# Tuning an antibody against ribosomal protein uL14

The starting design was an antibody Fv that sat against several loops and a short helical stretch of its target, large ribosomal subunit protein uL14.

Target sequence: MSKRGRGGASGAKFRISLGLPVGAVMNCADNTGAKNLFVIAVSGIKGRLNRLPSAGVGDMFVASVKKGKPELRKKVLQAVVVRQRKQYRRIDGSSIYFEDNAGVIVNNKGEMKGSAITGPVTKECADLWPRIASNAGSIA

Starting design: VH: QVQLVQSGAEVKKPGASVKVSCKASGYTFTSFRIHWVRQAPGQGLEWMGFIQPGDGITKYNEKFKGKATMTSDTSASTAYMELSSLRSDDTAVYYCARNNQFSKAMAYWGQGTTVTVSS VL: DIVMTQSPSTLSASVGDRVTITCKASQSVSSYLAWYQQKPGKAPKLLISDATTLQSGVPSRFSGSGSGTEFTLTISSLQPDDFATYFCQQQYDNPWTFGQGTKLEIK

Co-folded model of the target and the binder:
């Protein structure tokens, strides 16, 4: 697992099916006190006519917290998707899906705000985000 | 208020095993890792590993793989560390600790459990 | 393993002195470094997280600085309660190694 010196992901990301459009709500898998994350915008998405931006595993997005500690609910935050329910194909040709949609809160350098992640982190996310990978209990 | 209370001191003979407990209170047990740290007499601190009670995942310092086994009981909010095949150089104080919410630093510590291994 | 080397191993100082303890890492640990204080027979107490962030309830005479491979803990005006052993710890990569400790003694 390589370490990046940038806040965003580096290297080529294999294209996958995206499960989390703008307006979606997912679980917050970290221990910051946020219970969920609402997708406000997806980072790095160039707009297309008549298409809504969507996020998938490994994507950074602009988030708000709809349930959780009051100090978090008043802020616009950055987050990264660590799991998605929507099935996607991996580079080796296999397909995978997870039991939930989940994200973790990060700063602009991709460093986590929380100190623990509940549940697995997808390999796609771990490959793109070294500081999330180092904080993961398991990588699937 | 976060509190970690460990089991009492143990005296064991070489070859025996010991299981140290760490009962947590004052927070959501499954949201934080429990780390184990040892300190031999007159020596510094040595990180042994952690357990993540929410999903049962463990990570070990390679030095202690095969020596230490970390488990937890979420219904009792208690973490355990078992040391097997004890030798005299396993004599140490063993601490459990919980990390901070917003950093990996260990903000909350148990009082320590002294394990003495003597012939 | 990332080796954390503290200096000095022992430091003698008087109440009111400014003291500095250095911790060097064998490779970069970014800012993932903590400082702990330990008194005989007691568990360690967290002083500084993330190299520079003072833990709640810790006196402001304690400060941390540094990033990458070199870090310092500074006590601006030593008090009697500060005589203890101090440890740094990196939390960048497994295993999360501690320094060997610095014993701060009264002169």
């Amino acid at each position: 697992m390589s370490k990046r010196g940038r806040g965003g992901a580096s290297g080529a990301k294999f294209r996958i099916s995206l499960g989390l459009p703008v307006g979606a709500v997912m679980n917050c898998a970290d221990n910051t006190g946020a219970k969920n994350l609402f997708v406000i915008a997806v980072s790095g998405i160039k707009g297309r006519l008549n298409r809504l931006p969507s996020a998938g595993v490994g994507d950074m997005f602009v988030a708000s917290v709809k349930k959780g500690k009051p100090e978090l609910r008043k802020k616009v935050l950055q987050a990264v998707v660590v799991r998605q329910r929507k099935q996607y194909r991996r580079i080796d040709g296999s397909s995978i899906y997870f039991e939930d949609n989940a994200g973790v809160i990060v700063n602009n350098k991709g460093e986590m705000k929380g100190s623990a992640i509940t549940g697995p982190v997808t390999k796609e996310c771990a490959d793109l985000w070294p500081r999330i990978a180092s904080n993961a209990g398991s990588i699937a | 208020q976060v509190q970690l209370v460990q089991s009492g001191a143990e005296v064991k003979k070489p070859g025996a095993s010991v299981k140290v407990s760490c009962k947590a209170s004052g927070y959501t047990f499954t949201s934080f890792r429990i780390h184990w740290v040892r300190q031999a007499p007159g020596q510094g601190l040595e990180w042994m590993g952690f357990i993540q009670p929410g999903d049962g995942i463990t990570k070990y310092n390679e030095k202690f793989k095969g020596k230490a086994t970390m488990t937890s009981d979420t219904s009792a909010s208690t973490a355990y560390m078992e040391l097997s095949s004890l030798r005299s150089d396993d004599t140490a104080v063993y601490y459990c600790a919980r990390n901070n919410q917003f950093s990996k630093a260990m903000a909350y510590w148990g009082q320590g459990t002294t394990v003495t291994v003597s012939s | 393993d990332i080796v954390m080397t503290q200096s000095p191993s022992t430091l003698s100082a008087s109440v009111g002195d400014r003291v500095t303890i250095t911790c060097k890492a064998s490779q970069s640990v970014s800012s993932y470094l903590a400082w702990y204080q330990q008194k005989p027979g007691k568990a360690p107490k967290l002083l500084i997280s993330d190299a520079t962030t003072l833990q709640s309830g810790v006196p402001s005479r304690f400060s941390g600085s540094g990033s990458g491979t070199e870090f310092t803990l500074t006590i601006s005006s030593l008090q009697p309660d500060d005589f203890a052993t101090y440890f740094c710890q990196q939390q960048y990569d497994n295993p999360w190694t501690f320094g060997q400790g610095t014993k701060l003694e009264i002169k």

Residues are numbered sequentially along each chain, without an antibody numbering scheme. All structures and binding effects here were computed, and none has been tested experimentally.

Heavy CDR-H3 lay against target N31, T32, K113 and S115, while CDR-H1 reached target N31 and N135. CDR-H2 hydrogen-bonded to the backbone of target I117 and G119 and rested on target G137 and S138. Light Y32 and Y92 leaned against target R131 in the helix.

## CDR-H3 beside target S115

The first mutant, heavy N100→L, increased predicted affinity greatly and became the running best. Asparagine and leucine both hydrogen-bonded to target S115 through their backbone, so the local contact was unchanged. Farther away, target R131 gained a hydrogen bond with the light Y92 backbone and a salt bridge with light D93. Leucine may have helped indirectly, by settling the loop or the way the heavy and light chains met the target.

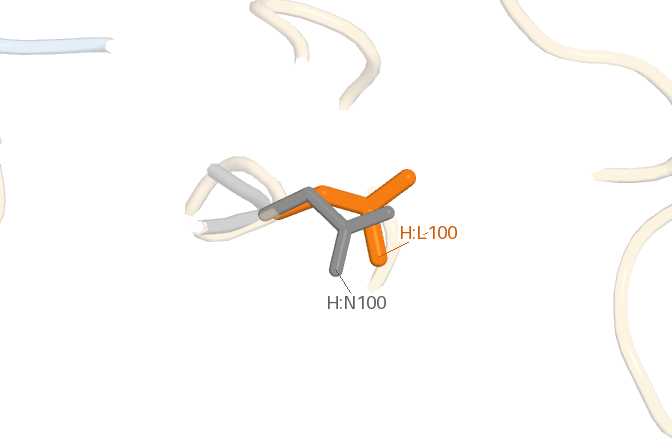
Heavy N100→L, with the old side chain gray and the new one orange; target residues, blue in these close-ups, are too distant to appear here. Each close-up shows one of several predicted models, with close polar atoms joined by dashes; some don't hold up in repeat predictions, and the text doesn't count them.

With heavy S103→D, predicted affinity decreased sharply. Serine had only grazed target S115, and the mutant could not be placed reliably on the target. So slight a contact does not explain the loss, though the loop may have had little room for a larger, charged group.

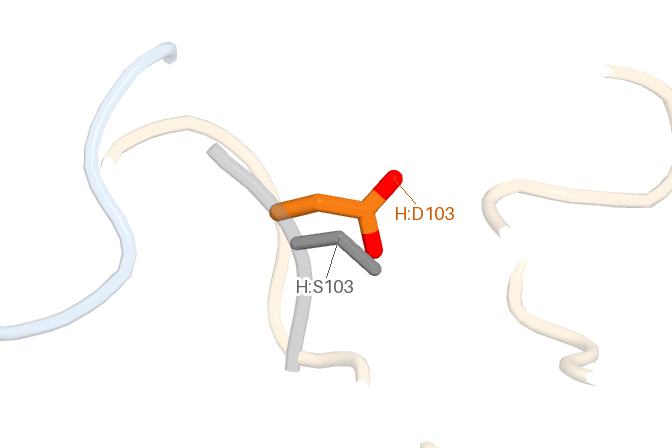
Heavy S103→D, with no target residue near enough to be drawn.

Heavy N99→H left predicted affinity about the same and was not carried forward. Histidine preserved the hydrogen bond to target S115 and added packing there. However, the heavy S31 backbone bond to target N31 and the light D93 salt bridge to target R131 disappeared, perhaps offsetting that gain.

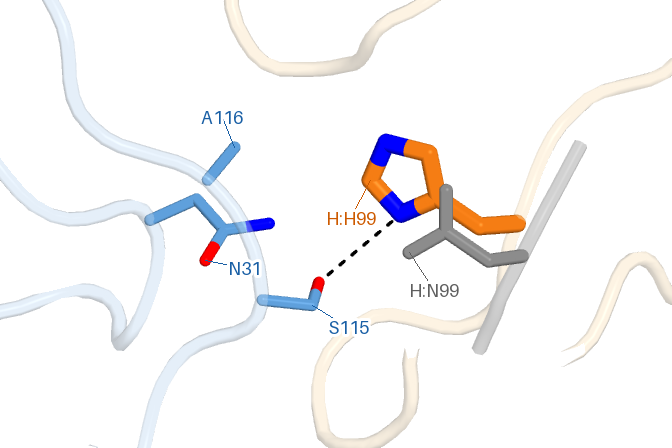
Heavy N99→H beside target N31, S115 and A116.

## CDR-H1 and CDR-H3 near target N135, N31 and K113

A large decrease in predicted affinity followed heavy R33→A. Arginine had lain against target A116 and hydrogen-bonded to both the backbone and side chain of target N135. Alanine has neither that reach nor side-chain donors, which plausibly explains why no dependable binding arrangement emerged.

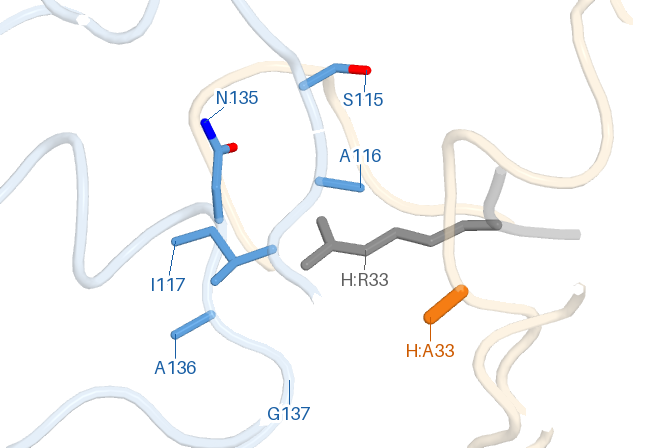
Heavy R33→A with target S115 to I117 and N135 to G137.

Predicted affinity increased with heavy S31→D, which joined heavy L100 in the running best. Both residues used their backbone to hydrogen-bond to target N31, so the contacts do not account for the gain. One possibility is that a negative charge suited a target rich in lysine and arginine.

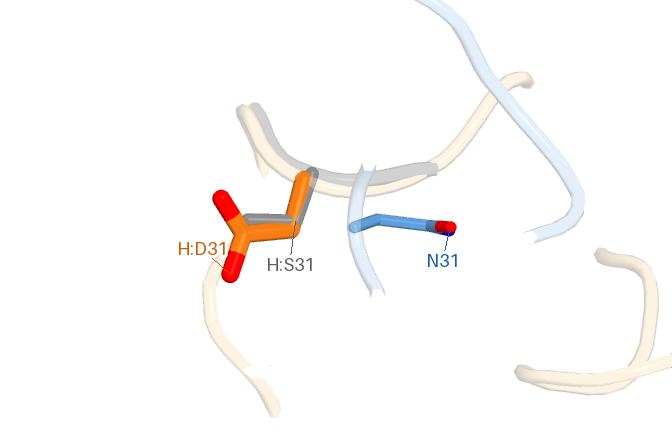
Heavy S31→D next to target N31.

The mutant carrying heavy L100→V showed a steep decrease in predicted affinity. Its backbone bond to target S115 survived, and light Y32 gained packing against target R131, but light Y92 and D93 lost hydrogen bonds to target S134. Valine is hydrophobic like leucine, yet shorter and branched closer to the backbone. Since asparagine had also fared poorly, the position seemed to need leucine's shape as well as its nonpolar character.

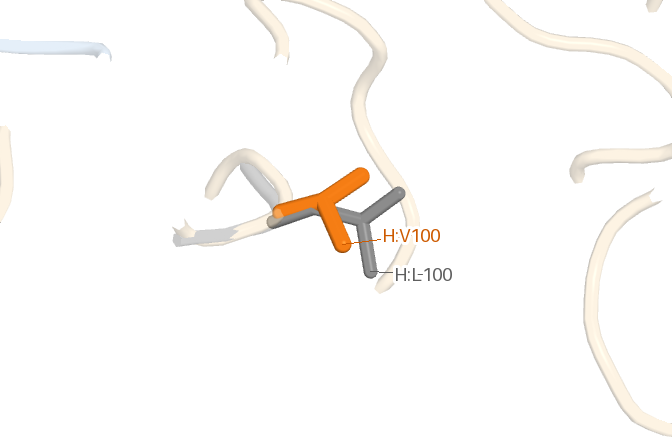
Heavy L100→V, with no target residue within drawing range.

Heavy F102→D decreased predicted affinity greatly. The phenylalanine ring had rested on target T32 and K113, whereas aspartate only brushed that lysine. Heavy Q101 gained a hydrogen bond to target K69, while light Y92 and D93 lost theirs to target S134. An acid near a lysine can look attractive, but lysine also has a long hydrocarbon stem, and covering nonpolar surface probably mattered more here.

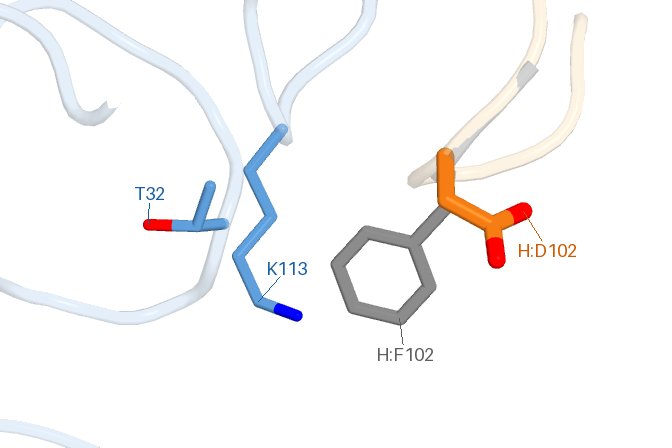
Heavy F102→D with target T32 and K113.

After heavy D31→G, predicted affinity decreased. Glycine kept the backbone bond to target N31, and light Y32 gained contact with target R131, so no lost contact explains the result. Aspartate had now outranked both serine and glycine, consistent with a benefit from its charge.

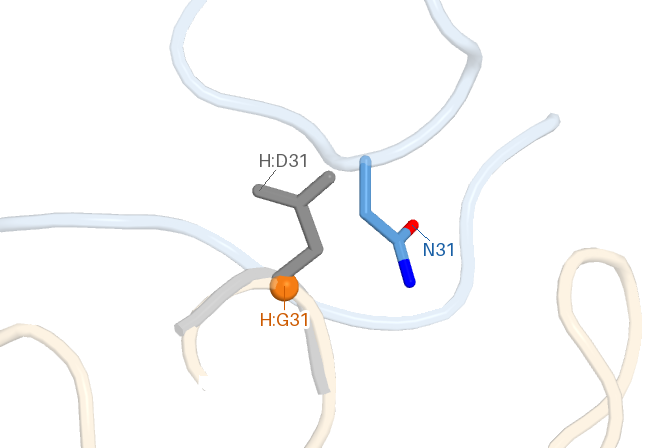
Heavy D31→G next to target N31.

## CDR-H2 along target G119

Predicted affinity decreased sharply with heavy D55→S. Aspartate had hydrogen-bonded to the backbone of target G119, but the shorter serine made no lasting contact. Heavy Q52 lost its bond to target I117, heavy I57 its packing on target G119, and light Y92 its bond to target S134. New packing of light Y32 against target E111 and R131 did not compensate. The carboxylate may have anchored its whole loop.

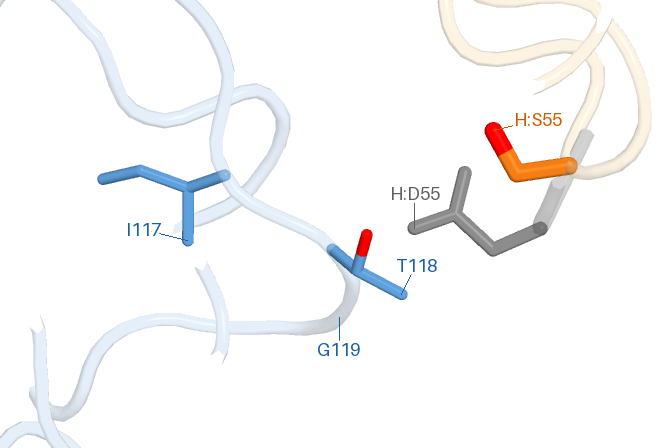
Heavy D55→S alongside target I117, T118 and G119.

Heavy I57→L brought a decrease in predicted affinity. Both isomers lay against target G119, G137 and S138, although light D93 lost a hydrogen bond to target S134 in the mutant. The local contacts leave the cause unclear; isoleucine's branching may have fitted this glycine-rich surface more closely.

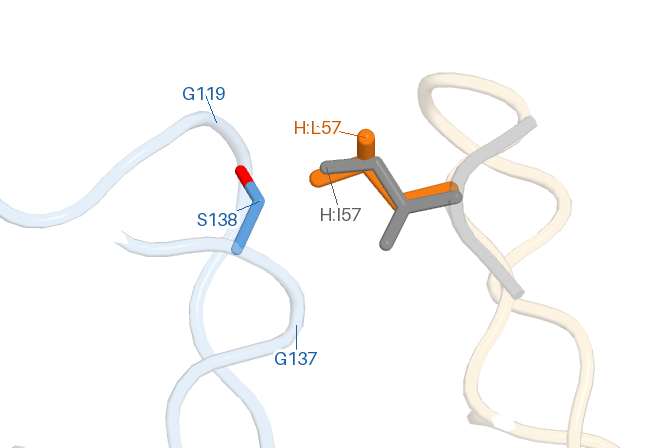
Heavy I57→L against target G119, G137 and S138.

## Light and heavy loops around target S134, N135 and S115

Light N94→R increased predicted affinity and entered the running best alongside heavy D31 and L100. Asparagine had made no persistent contact, whereas arginine hydrogen-bonded to the backbone of target S134 and A136. Backbone carbonyls are often exposed where a helix ends, and a long donor side chain is well suited to reach them. This apparently outweighed the loss of the heavy N99 bond to target S115.

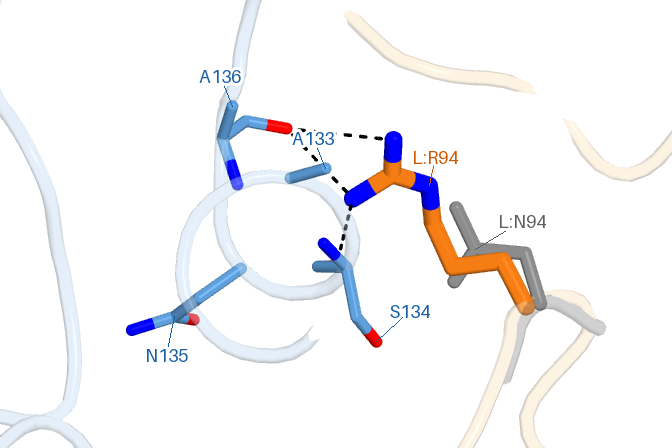
Light N94→R with target A133, S134, N135 and A136.

With heavy R33→Q, predicted affinity decreased. Glutamine merely skimmed target S115, giving up arginine's packing on target A116 and bonds to target N135. Heavy N99 regained its bond to target S115, and heavy K104 no longer sat near the like-charged target R131. Even so, a shorter polar side chain seemed unable to stand in for arginine.

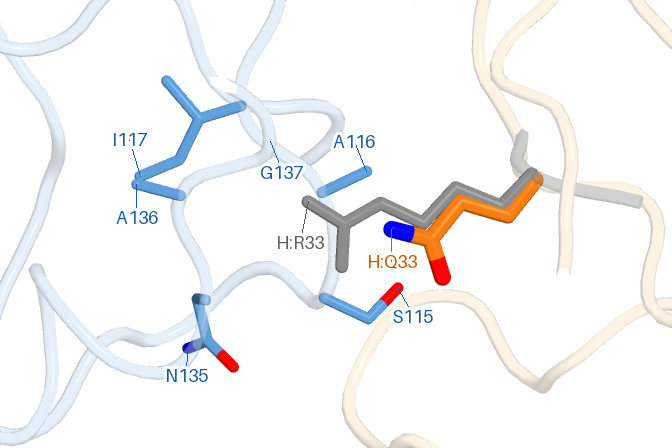
Heavy R33→Q among target S115, A116, N135 and their neighbors.

Heavy S103→T also decreased predicted affinity. Threonine, like serine, made only glancing contact with target S115, and heavy N99 recovered its bond to that residue, so the contacts offer no explanation. Together with the aspartate mutant, this suggested that the loop favored a very small residue here.

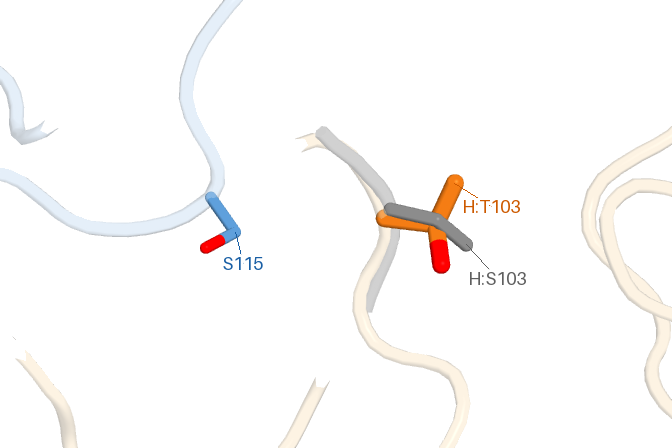
Heavy S103→T near target S115.

The charge reversal light R94→E led to a decrease in predicted affinity. Glutamate scarcely reached target S134, and the bonds to the backbone of target S134 and A136 vanished. Heavy K59 gained a bond to the target A136 backbone and heavy N99 bonded to target S115, without making up the difference. A carboxylate cannot donate to carbonyls, and asparagine was probably too short, so arginine's advantage likely combined reach with donor chemistry.

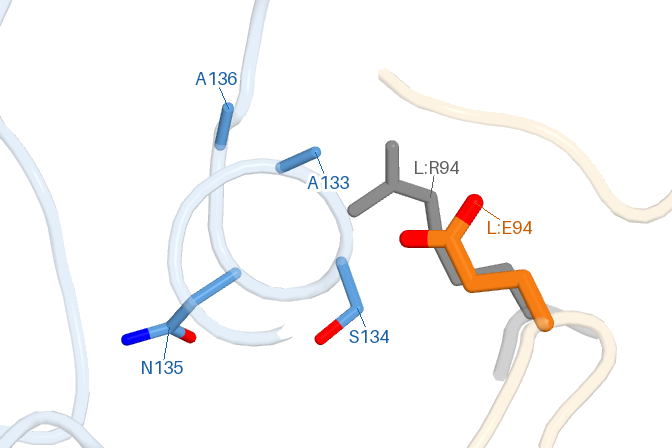
Light R94→E with target A133 through A136.

Predicted affinity decreased greatly for heavy R33→S. Serine held no stable contact in place of arginine's interactions with target A116 and N135, and heavy D31 lost its backbone bond to target N31. Added bonds from heavy N99 to target S115 and heavy K104 to target N135 did not rescue the mutant. As with alanine and glutamine, the missing length and guanidinium group were the likely cause.

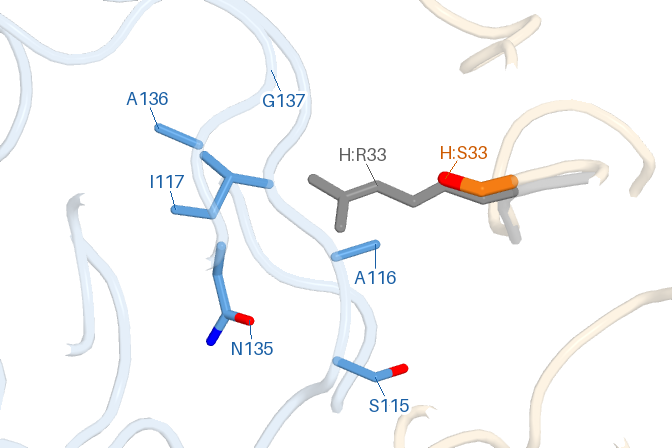
Heavy R33→S with target S115 to I117 and N135 to G137.

## CDR-H3 over target T32 and K113

Heavy F102→Q produced a large decrease in predicted affinity. Glutamine still lay against target K113 but lost the ring's contact with target T32. Neighboring heavy Q101 gained packing on target N31 and T32 and a hydrogen bond to target K69. With both a neutral and a charged polar replacement faring badly, the ring's broad nonpolar face appeared to be what counted.

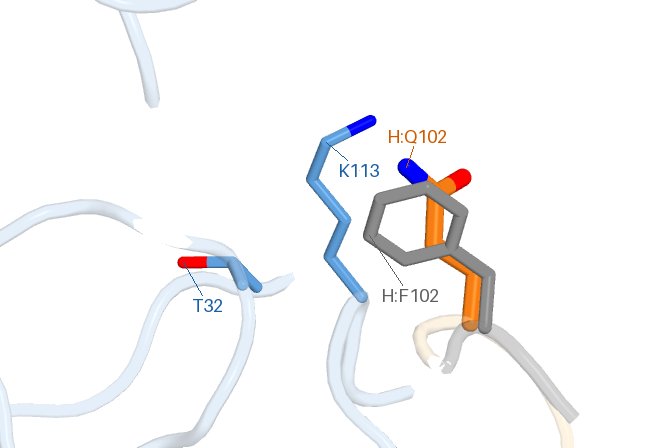
Heavy F102→Q with target T32 and K113.

## What the target wants from a binder

The best design overall carried heavy S31→D + heavy N100→L + light N94→R. Its predicted affinity was far higher than that of the start, and its interface was modeled with confidence.

Best design: VH: QVQLVQSGAEVKKPGASVKVSCKASGYTFTDFRIHWVRQAPGQGLEWMGFIQPGDGITKYNEKFKGKATMTSDTSASTAYMELSSLRSDDTAVYYCARNLQFSKAMAYWGQGTTVTVSS VL: DIVMTQSPSTLSASVGDRVTITCKASQSVSSYLAWYQQKPGKAPKLLISDATTLQSGVPSRFSGSGSGTEFTLTISSLQPDDFATYFCQQQYDRPWTFGQGTKLEIK

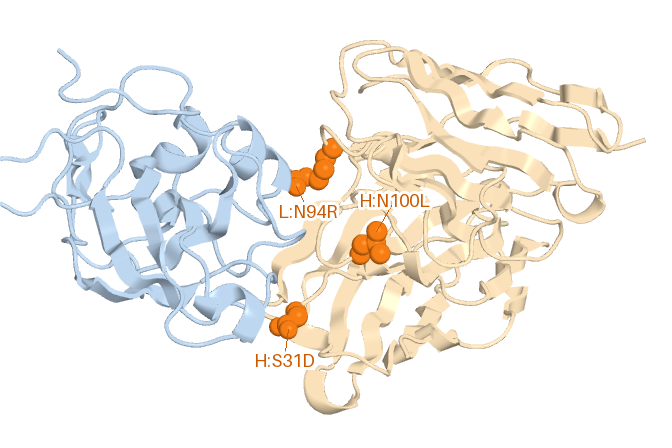
The whole final complex, with the target pale blue, the binder pale orange and the side chains that differ from the start as orange spheres.

The predictions favored side chains that reach the target's exposed backbone: arginine at heavy 33 for target N135, aspartate at heavy 55 for target G119, and arginine at light 94 for target S134 and A136. They also favored well-fitted nonpolar packing, with phenylalanine at heavy 102 over target T32 and K113, and isoleucine at heavy 57 against target G119 and G137. Heavy Q52 and Q101 and light Y92 and D93 supplied further modeled contacts but were never varied.

Other preferences seemed indirect: leucine at heavy 100, a small serine at heavy 103 and an acidic aspartate at heavy 31. Heavy 99 accepted asparagine or histidine about equally. The predictions argued against shortening heavy R33, D55 or L100, making heavy F102 polar, or enlarging heavy S103. They also gave no support to adding acids freely against this basic target, since predicted affinity decreased with acids at heavy 102, heavy 103 and light 94.